# Mutating a minibinder against mycothiol acetyltransferase

The target is bacterial mycothiol acetyltransferase.

Target sequence: MIMPLSAEDLGRVLEIERASFSDPWSLPSFESSLSFEDSCCWGWKENGLLNGYLIANACQDEMQILNVAVAPESRRHGIGHALLKHSIQWARNNQVGRIFLEVRSSNQAAIGLYRSFGFKPVYTRKKFYYDPVEDAYVMLLDLEGENEEAKSTGPDSQTG

Starting minibinder: MKRDAAYLFYDPEDKEYKALAQLKNGDYKAPTVEIIKDENGKYKAKNVETGEILDIPSSYFRRLR

Co-folded model of the target and the binder:
């Protein structure tokens, strides 16, 4: 079940974040996202337990997906796919024409998931990530050039 | 030539601002830009090599603060 994150979720969000990334976001960063008017903060819950989340900013006709994570014990169950599908549907319904994200160049599972939704690599940001230092691919989903014939597929993954 | 110069970012390695620009063939480039402010207070991105002024959504300039 996908629903908006609340402040009550942040303890569990940090648990997942620290288990998922070597360079995790801080608590203040998540708090800022919950209060920022351009932010879209979604969580996936099952039986009252948060097992994944997606943080995005949307302004005018563009969205940036900033953070996507799924609890290690819940991976390979389609949660990342569901969160991403939800965010893309929201974007279409809210006049967003383009969605950008960054992903570690080594994260083939996440890249594969993003490609299954039609994201394409458009640029490489050198040394964008830390611990370890690594390039990021910037990927773009162009919704303005898309029609209703596009199909989504792909397995679940985590991103940095 | 018509381009969408979306996705403005700071490149800390080069210590430069860059903005994605879509070429007529659909490919993307990220030219180095200089952020300038016009007489009306609107931010613009100037390609430092060509002098071309790129239109970008004003919301991207809010990240410069």
């Amino acid at each position: 079940m996908i629903m908006p994150l609340s402040a009550e979720d942040l303890g569990r969000v940090l648990e997942i974040e620290r288990a998922s990334f070597s360079d995790p976001w801080s608590l203040p960063s998540f708090e800022s996202s919950l209060s920022f008017e351009d932010s879209c903060c979604w969580g996936w819950k099952e039986n009252g337990l948060l097992n994944g989340y997606l943080i995005a900013n949307a302004c005018q006709d563009e969205m940036q997906i900033l953070n996507v994570a799924v609890a290690p014990e819940s991976r390979r169950h389609g949660i990342g796919h569901a969160l991403l599908k939800h965010s893309i549907q929201w974007a279409r319904n809210n006049q967003v024409g383009r969605i950008f994200l960054e992903v570690r160049s080594s994260n083939q599972a996440a890249i594969g998931l993003y490609r299954s939704f039609g994201f394409k690599p458009v640029y490489t940001r050198k040394k964008f990530y830390y611990d370890p230092v690594e390039d990021a691919y910037v990927m773009l989903l162009d919704l303005e050039g898309e029609n209703e014939e596009a199909k989504s597929t792909g397995p679940d993954s985590q991103t940095g | 030539m018509k381009r969408d110069a979306a996705y403005l970012f700071y490149d800390p390695e080069d210590k430069e601002y860059k903005a994605l620009a879509q070429l007529k063939n659909g490919d993307y480039k990220a030219p180095t830009v200089e952020i300038i402010k016009d007489e009306n207070g609107k931010y613009k991105a100037k390609n430092v090599e060509t002098g071309e002024i790129l239109d970008i959504p004003s919301s991207y300039f809010r990240r410069l603060r």

All structures and binding effects here are computed predictions that experiments would have to confirm.

## Trial 1: D11F

Asp11, on the binder's first strand, only grazes the target's Tyr123. With phenylalanine in its place, the design is predicted to bind more weakly, so the starting design remains the parent sequence. The variant has no reliable placement on the target, and so faint an original contact does not explain the loss.

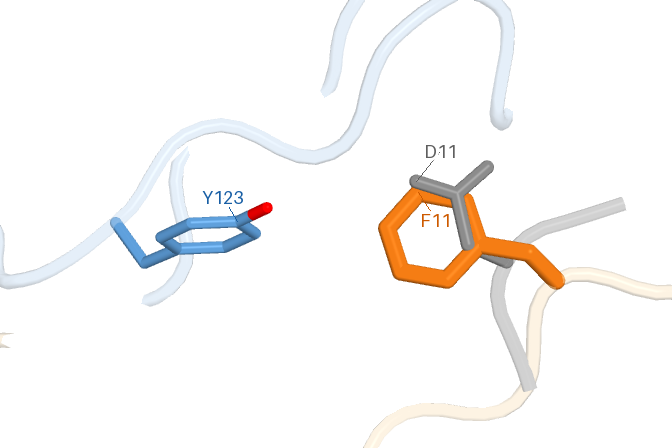
D11F overlaid on the parent's pose near target Tyr123, with the old side chain in gray, the new one in orange and the target in blue. In every panel, a dashed line is a polar contact in that particular model; the text goes by what most predictions agree on, which may be fewer bonds.

## Trial 2: Y28L

Tyr28, on the binder's third strand, rests against the target's Val122 and Leu140. The leucine variant is predicted to bind far more weakly and is dropped. Its pose is uncertain, but being hydrophobic seems insufficient here: the patch may need tyrosine's reach or flat ring.

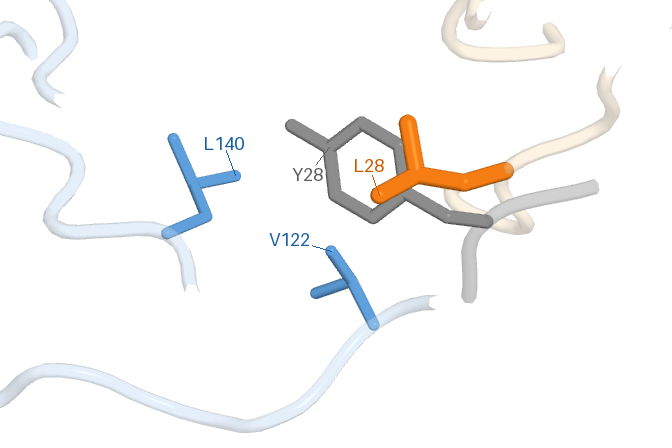
Y28L beside target Val122 and Leu140.

## Trial 3: A5L

Ala5 sits in a binder loop and makes no lasting contact with the target. Leucine here gives a design predicted to bind more tightly, and A5L enters the parent sequence.

Leu5 has no steady partner either, but the binder's nearby Arg3 gains salt bridges to the target's Asp142 and Glu144. The benefit may be indirect, with the larger side chain favoring a loop shape that brings these opposite charges together.

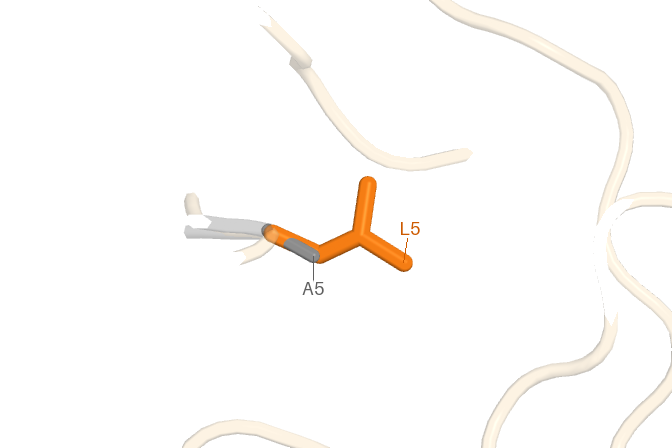
A5L, with no target residue near enough to draw.

## Trial 4: A6I and Y10N

In the parent sequence, loop residue Ala6 brushes the target's Glu62, and Tyr10 on the first strand lightly touches the target's Arg125. Swapping in isoleucine and asparagine, the design is predicted to bind far more weakly, and neither is kept. No dependable pose emerges. Isoleucine might crowd the loop, or asparagine might destabilize the strand, but the two effects cannot be separated.

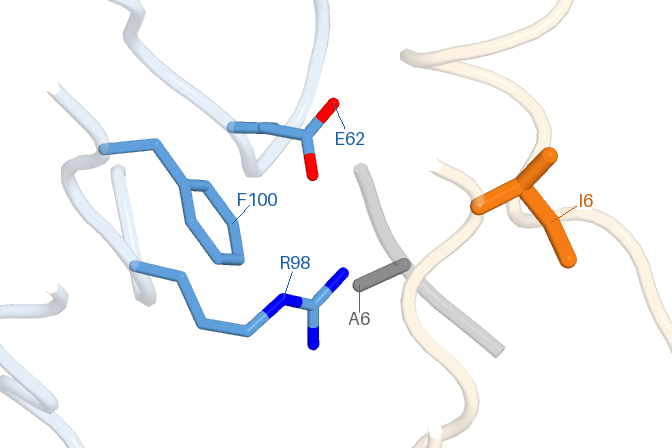
A6I overlaid on the parent's pose, with target Glu62, Arg98 and Phe100.

## Trial 5: F9H

Phe9, on the binder's first strand, lies against the target's Tyr123 and Arg125. The histidine variant is predicted to bind much more weakly, so Phe9 stays. The new complex is poorly defined. Histidine is also aromatic, but its smaller, more polar ring probably covers this surface less well.

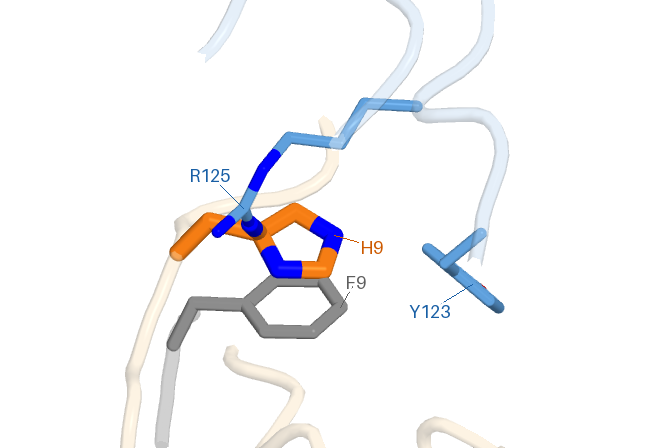
F9H with target Tyr123 and Arg125.

## Trial 6: F9K

Lysine now replaces the same Phe9 ring next to the target's Tyr123 and Arg125. Predicted binding is again far weaker, and the mutation is discarded. There is no trustworthy pose to inspect, but both substitutions suggest a need for a sizable nonpolar ring. Lysine may also be repelled by the target's Arg125.

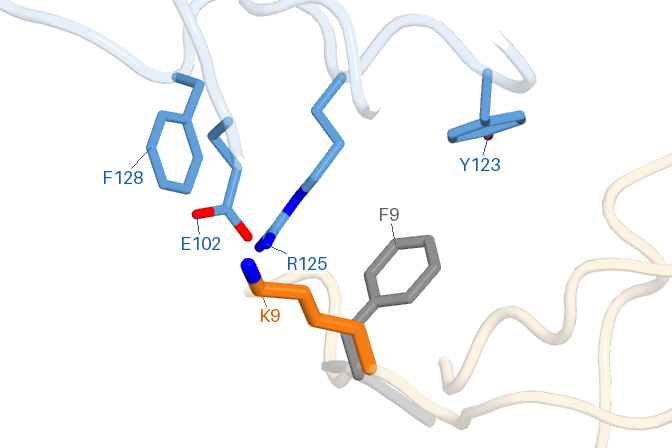
F9K overlaid on the parent's pose, with target Glu102, Tyr123, Arg125 and Phe128.

## Trial 7: A30M

Ala30, on the binder's third strand, sets its methyl group against the target's Tyr123. With methionine, the binder is predicted to bind far more weakly, so alanine remains. The variant cannot be placed with confidence. Where an alanine already reaches the target, there is probably little room for a longer side chain.

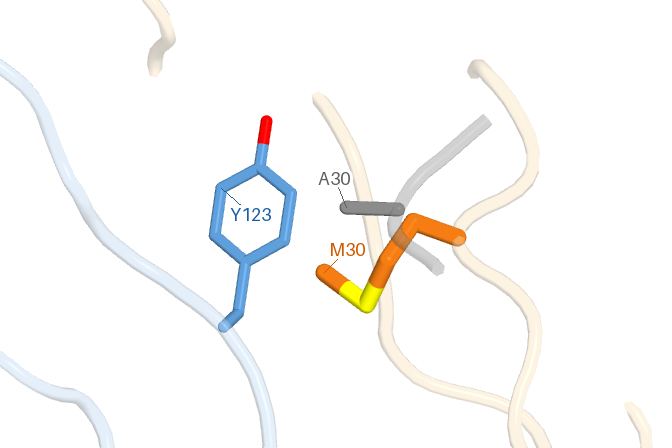
A30M next to target Tyr123.

## Trial 8: E13I and L20R

The binder's loop residue Glu13 just reaches the target's Lys126, while Leu20, on the binder's second strand, nestles against target Phe100, Val122 and Tyr123. This double mutant is predicted to bind much more weakly and is set aside. Its binding mode is unresolved. Putting a charged arginine into a hydrophobic patch is a plausible cause, though losing the glutamate near target lysines could also contribute.

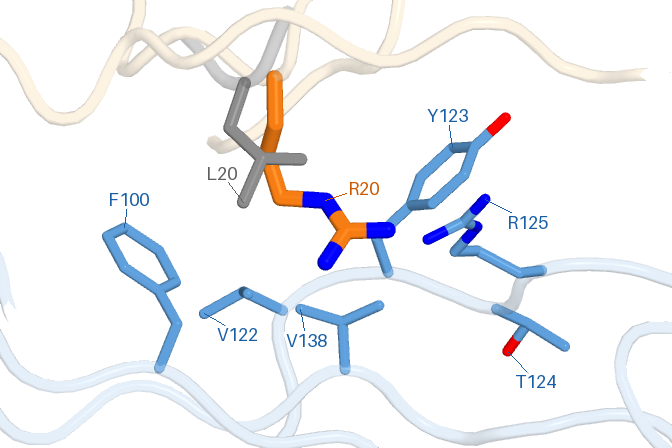
L20R overlaid on the parent's pose, with target Phe100, Val122, Tyr123, Thr124, Arg125 and Val138.

## Trial 9: A6V and Y28I

Two branched side chains replace the binder's Ala6, which skims target Glu62, and Tyr28, which covers target Val122 and Leu140. The result is predicted to bind far more weakly, leaving the parent sequence unchanged. No clear pose is found. The loss agrees with Y28L, where the ring also disappears, but Val6 may share the blame.

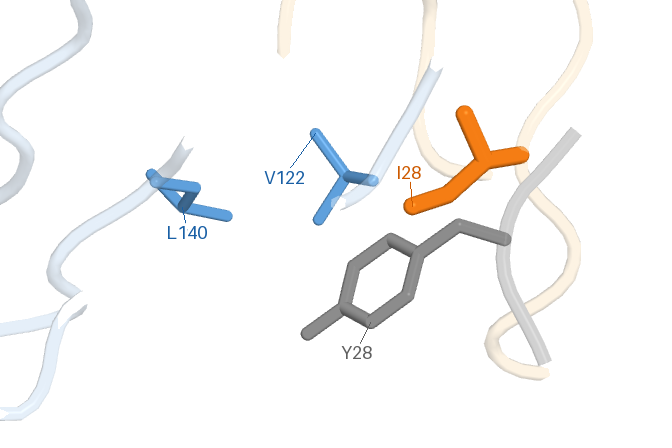
Y28I with target Val122 and Leu140.

## Trial 10: Y28K

Here the binder's Tyr28 alone changes, offering lysine to the target's Val122 and Leu140. Predicted binding falls sharply, and tyrosine is retained. Although the variant's placement is unreliable, a flexible, charged chain seems a poor match for two hydrophobic residues. Every replacement tried here lacks a ring, which may be the common problem.

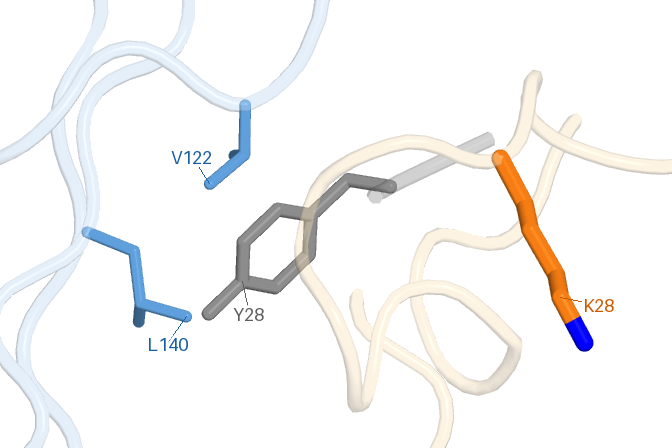
Y28K with target Val122 and Leu140.

## Trial 11: A30L

Leucine takes the place of the binder's Ala30, opposite the target's Tyr123. This variant is predicted to bind far more weakly and is not carried forward. Like A30M, it has no well-defined pose. Both replacements are hydrophobic, which points to size as the likely obstacle.

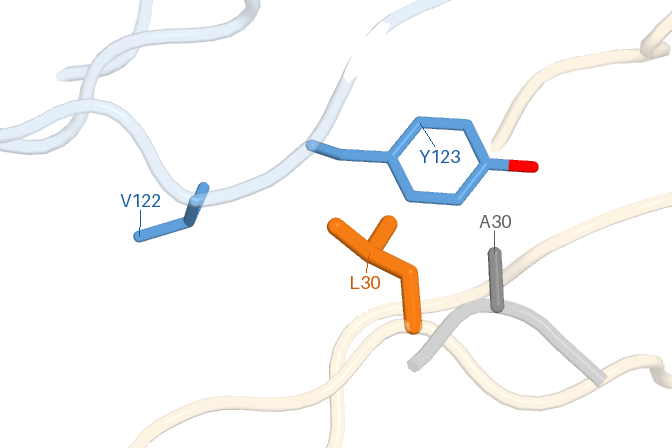
A30L with target Val122 and Tyr123.

## Trial 12: R3L

The binder's loop residue Arg3 forms salt bridges with the target's Asp142 and Glu144, while lying close to the like charge of target Arg98. With leucine instead, the design is predicted to bind much more weakly, so Arg3 stays. The resulting pose is doubtful, but losing the salt bridges probably costs more than relieving the repulsion saves.

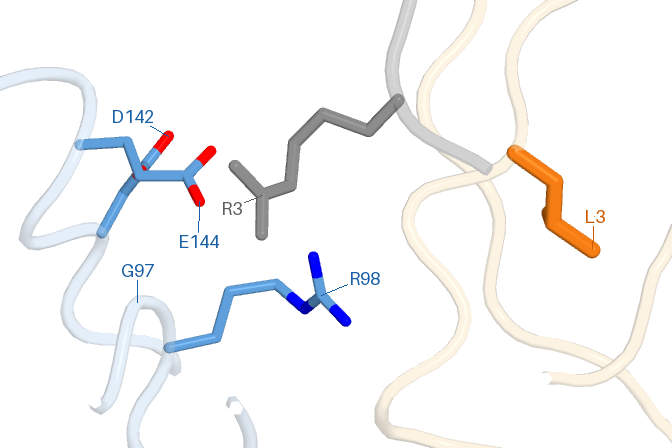
R3L overlaid on the parent's pose, with target Gly97, Arg98, Asp142 and Glu144.

## Trial 13: Y7H and P31V

Tyr7, in a binder loop, contacts the target's Phe100 and Val138, and both touches and hydrogen-bonds to its Glu102 and Arg125. Pro31, on the binder's third strand, has no consistent target contact. With histidine and valine at these positions, the design is predicted to bind far more tightly, and both mutations join A5L in the parent sequence.

The binder shifts on the target. His7 hydrogen-bonds to target Gln64 and Glu102, makes a backbone hydrogen bond with Glu62, and fits against Gln64, Phe100 and Val138. The binder's Arg3 trades target Asp142 and Glu144 for Asp61 and Glu62, while its Lys2 picks up a salt bridge to Asp142.

A compact, polar ring may suit this partly polar site better than tyrosine. Val31 has no steady contact, but replacing proline could help the strand, so neither mutation can take sole credit.

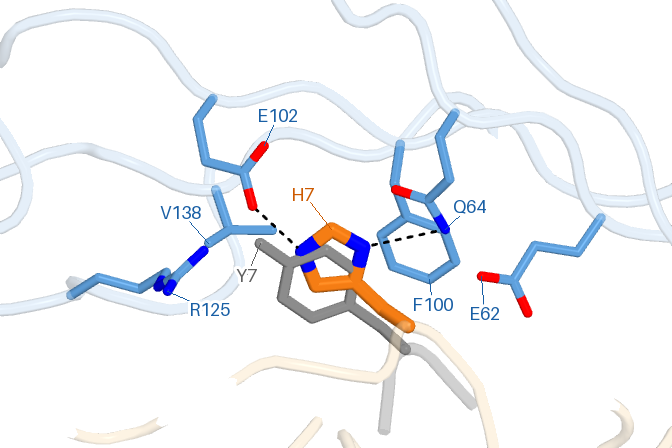
Y7H among target Glu62, Gln64, Phe100, Glu102, Arg125 and Val138.

## Trial 14: H7N

The binder's His7 hydrogen-bonds to target Glu62, Gln64 and Glu102 and leans on Phe100 and Val138. The asparagine variant is predicted to bind far more weakly, so histidine is kept.

Asn7 retains only the Phe100 contact, and the pose moves. The binder also loses Arg3's salt bridge to target Glu62, Tyr10's backbone hydrogen bond to target Arg125 and Ser59's hydrogen bond to target Asp38. Polarity alone appears insufficient: the ring probably fills the site while aiming its hydrogen bonds.

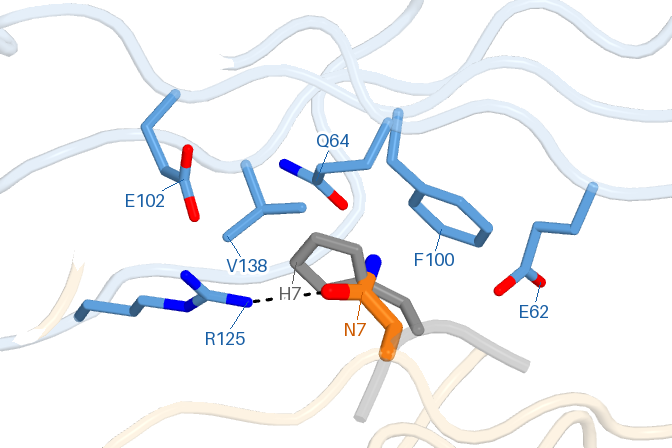
H7N among target Glu62, Gln64, Phe100, Glu102, Arg125 and Val138.

## Trial 15: I56K

Ile56, in a loop before the binder's helix, makes only glancing contact with the target's Cys59. Lysine yields a design predicted to bind more tightly, and I56K is added to the parent sequence.

Lys56 forms a salt bridge with target Asp61, and the pose shifts. The binder's Asp4 gains a backbone hydrogen bond to target Arg98, while its Pro57 and Ser59 settle against target Gln60 and Glu37, respectively. The salt bridges that Lys2 and Arg3 gained in trial 13 are lost. A positive charge likely suits this acidic stretch, though the wider rearrangement may matter too.

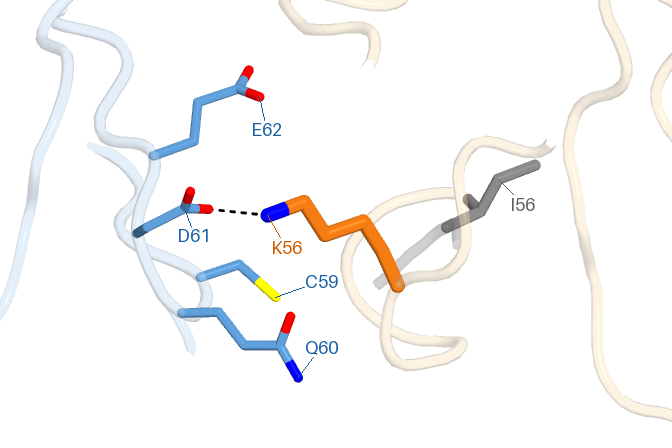
I56K, with the old binder overlaid on the new pose, beside target Cys59, Gln60, Asp61 and Glu62.

## Trial 16: L5R and R63N

Both positions lie in binder loops. Leu5 grazes the target's Arg98, and Arg63 hydrogen-bonds to target Ser33 and rests on Phe36. Together, the mutations are predicted to weaken binding greatly, and both are dropped. With no credible pose, the cause is open: Arg5 may repel Arg98 or undo leucine's benefit, and Asn63 may be too short to keep arginine's contacts.

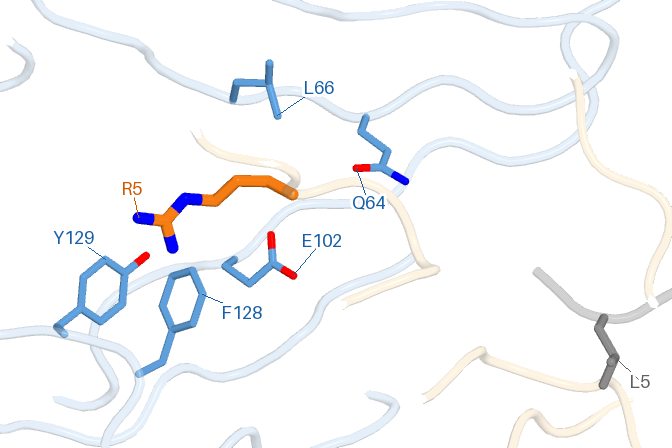
L5R overlaid on the parent's pose, with target Gln64, Leu66, Glu102, Phe128 and Tyr129.

## Trial 17: D14E

Asp14, in a binder loop, has no regular partner on the target. The glutamate variant is predicted to bind about as tightly as the parent sequence, which stays as it is. Glu14 finds no partner either, so lengthening the side chain while keeping its charge probably changes little.

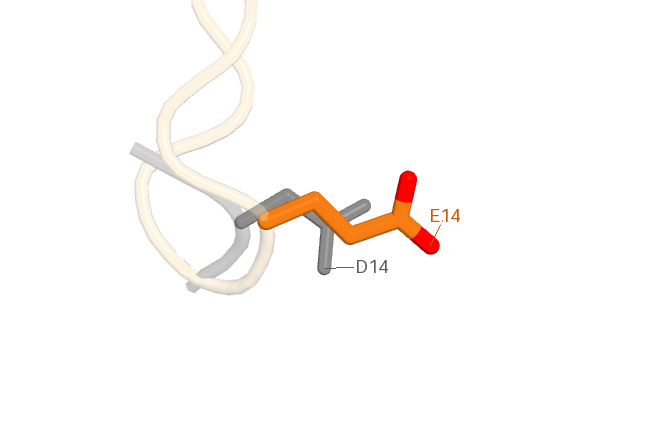
D14E, with no target residue close enough to show.

## Trial 18: R3F and L20I

In the current parent sequence, Arg3 again pairs with target Asp142 and Glu144 and lies against the like-charged Arg98. The binder's Leu20 contacts target Phe100 and Tyr123. With phenylalanine and isoleucine, the design is predicted to bind far more weakly, and neither mutation is adopted.

Ile20 keeps both of leucine's partners, whereas Phe3 has no stable contact. The binder also loses Asp4's backbone hydrogen bond to target Arg98, His7's contact with target Val138 and Glu13's salt bridge to target Lys127. Losing arginine fits the R3L result, but an effect of isoleucine's different shape cannot be excluded.

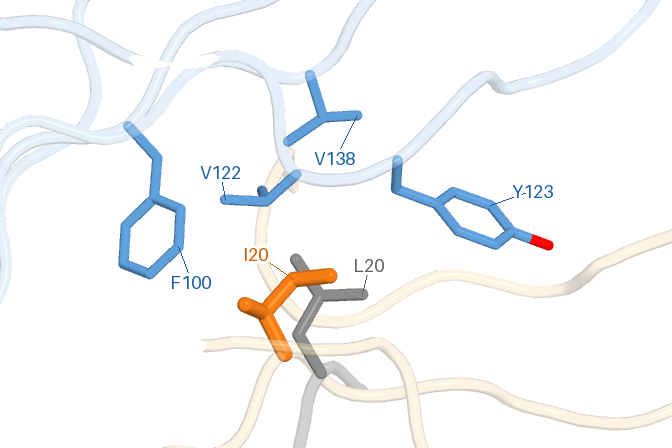
L20I with target Phe100, Val122, Tyr123 and Val138.

## The final design: A5L, Y7H, P31V and I56K

The best design comes from trial 15 and is predicted to bind far more tightly than the starting minibinder, with a confidently modelled interface.

Final sequence: MKRDLAHLFYDPEDKEYKALAQLKNGDYKAVTVEIIKDENGKYKAKNVETGEILDKPSSYFRRLR

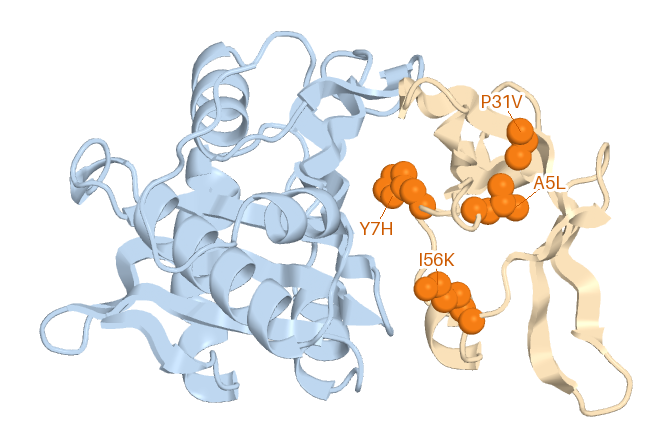
The final complex, with the target in pale blue, the binder in pale orange and side chains that differ from the start as orange spheres.

## What this target wants from a binder

The predictions favor closely fitted hydrophobic cover for the target's Phe100, Val122, Tyr123 and Leu140. On the binder, that means aromatic rings at Phe9 and Tyr28, a small residue at Ala30 and probably leucine at position 20, which is only changed in paired mutations. At position 7 they favor histidine, introduced alongside Val31, whose ring meets target Phe100 and Val138 while hydrogen-bonding to Glu102.

Around this core, they favor complementary charges: binder Arg3 with target Asp142 and Glu144, and binder Lys56 with target Asp61. The final model also pairs binder Glu13 with target Lys127, and Leu5 appears to help the binder indirectly.

The changes to avoid, by these predictions, are adding bulk at binder position 30, putting smaller or charged residues at 9 or 28, reducing His7 to asparagine and replacing Arg3 with a hydrophobic side chain.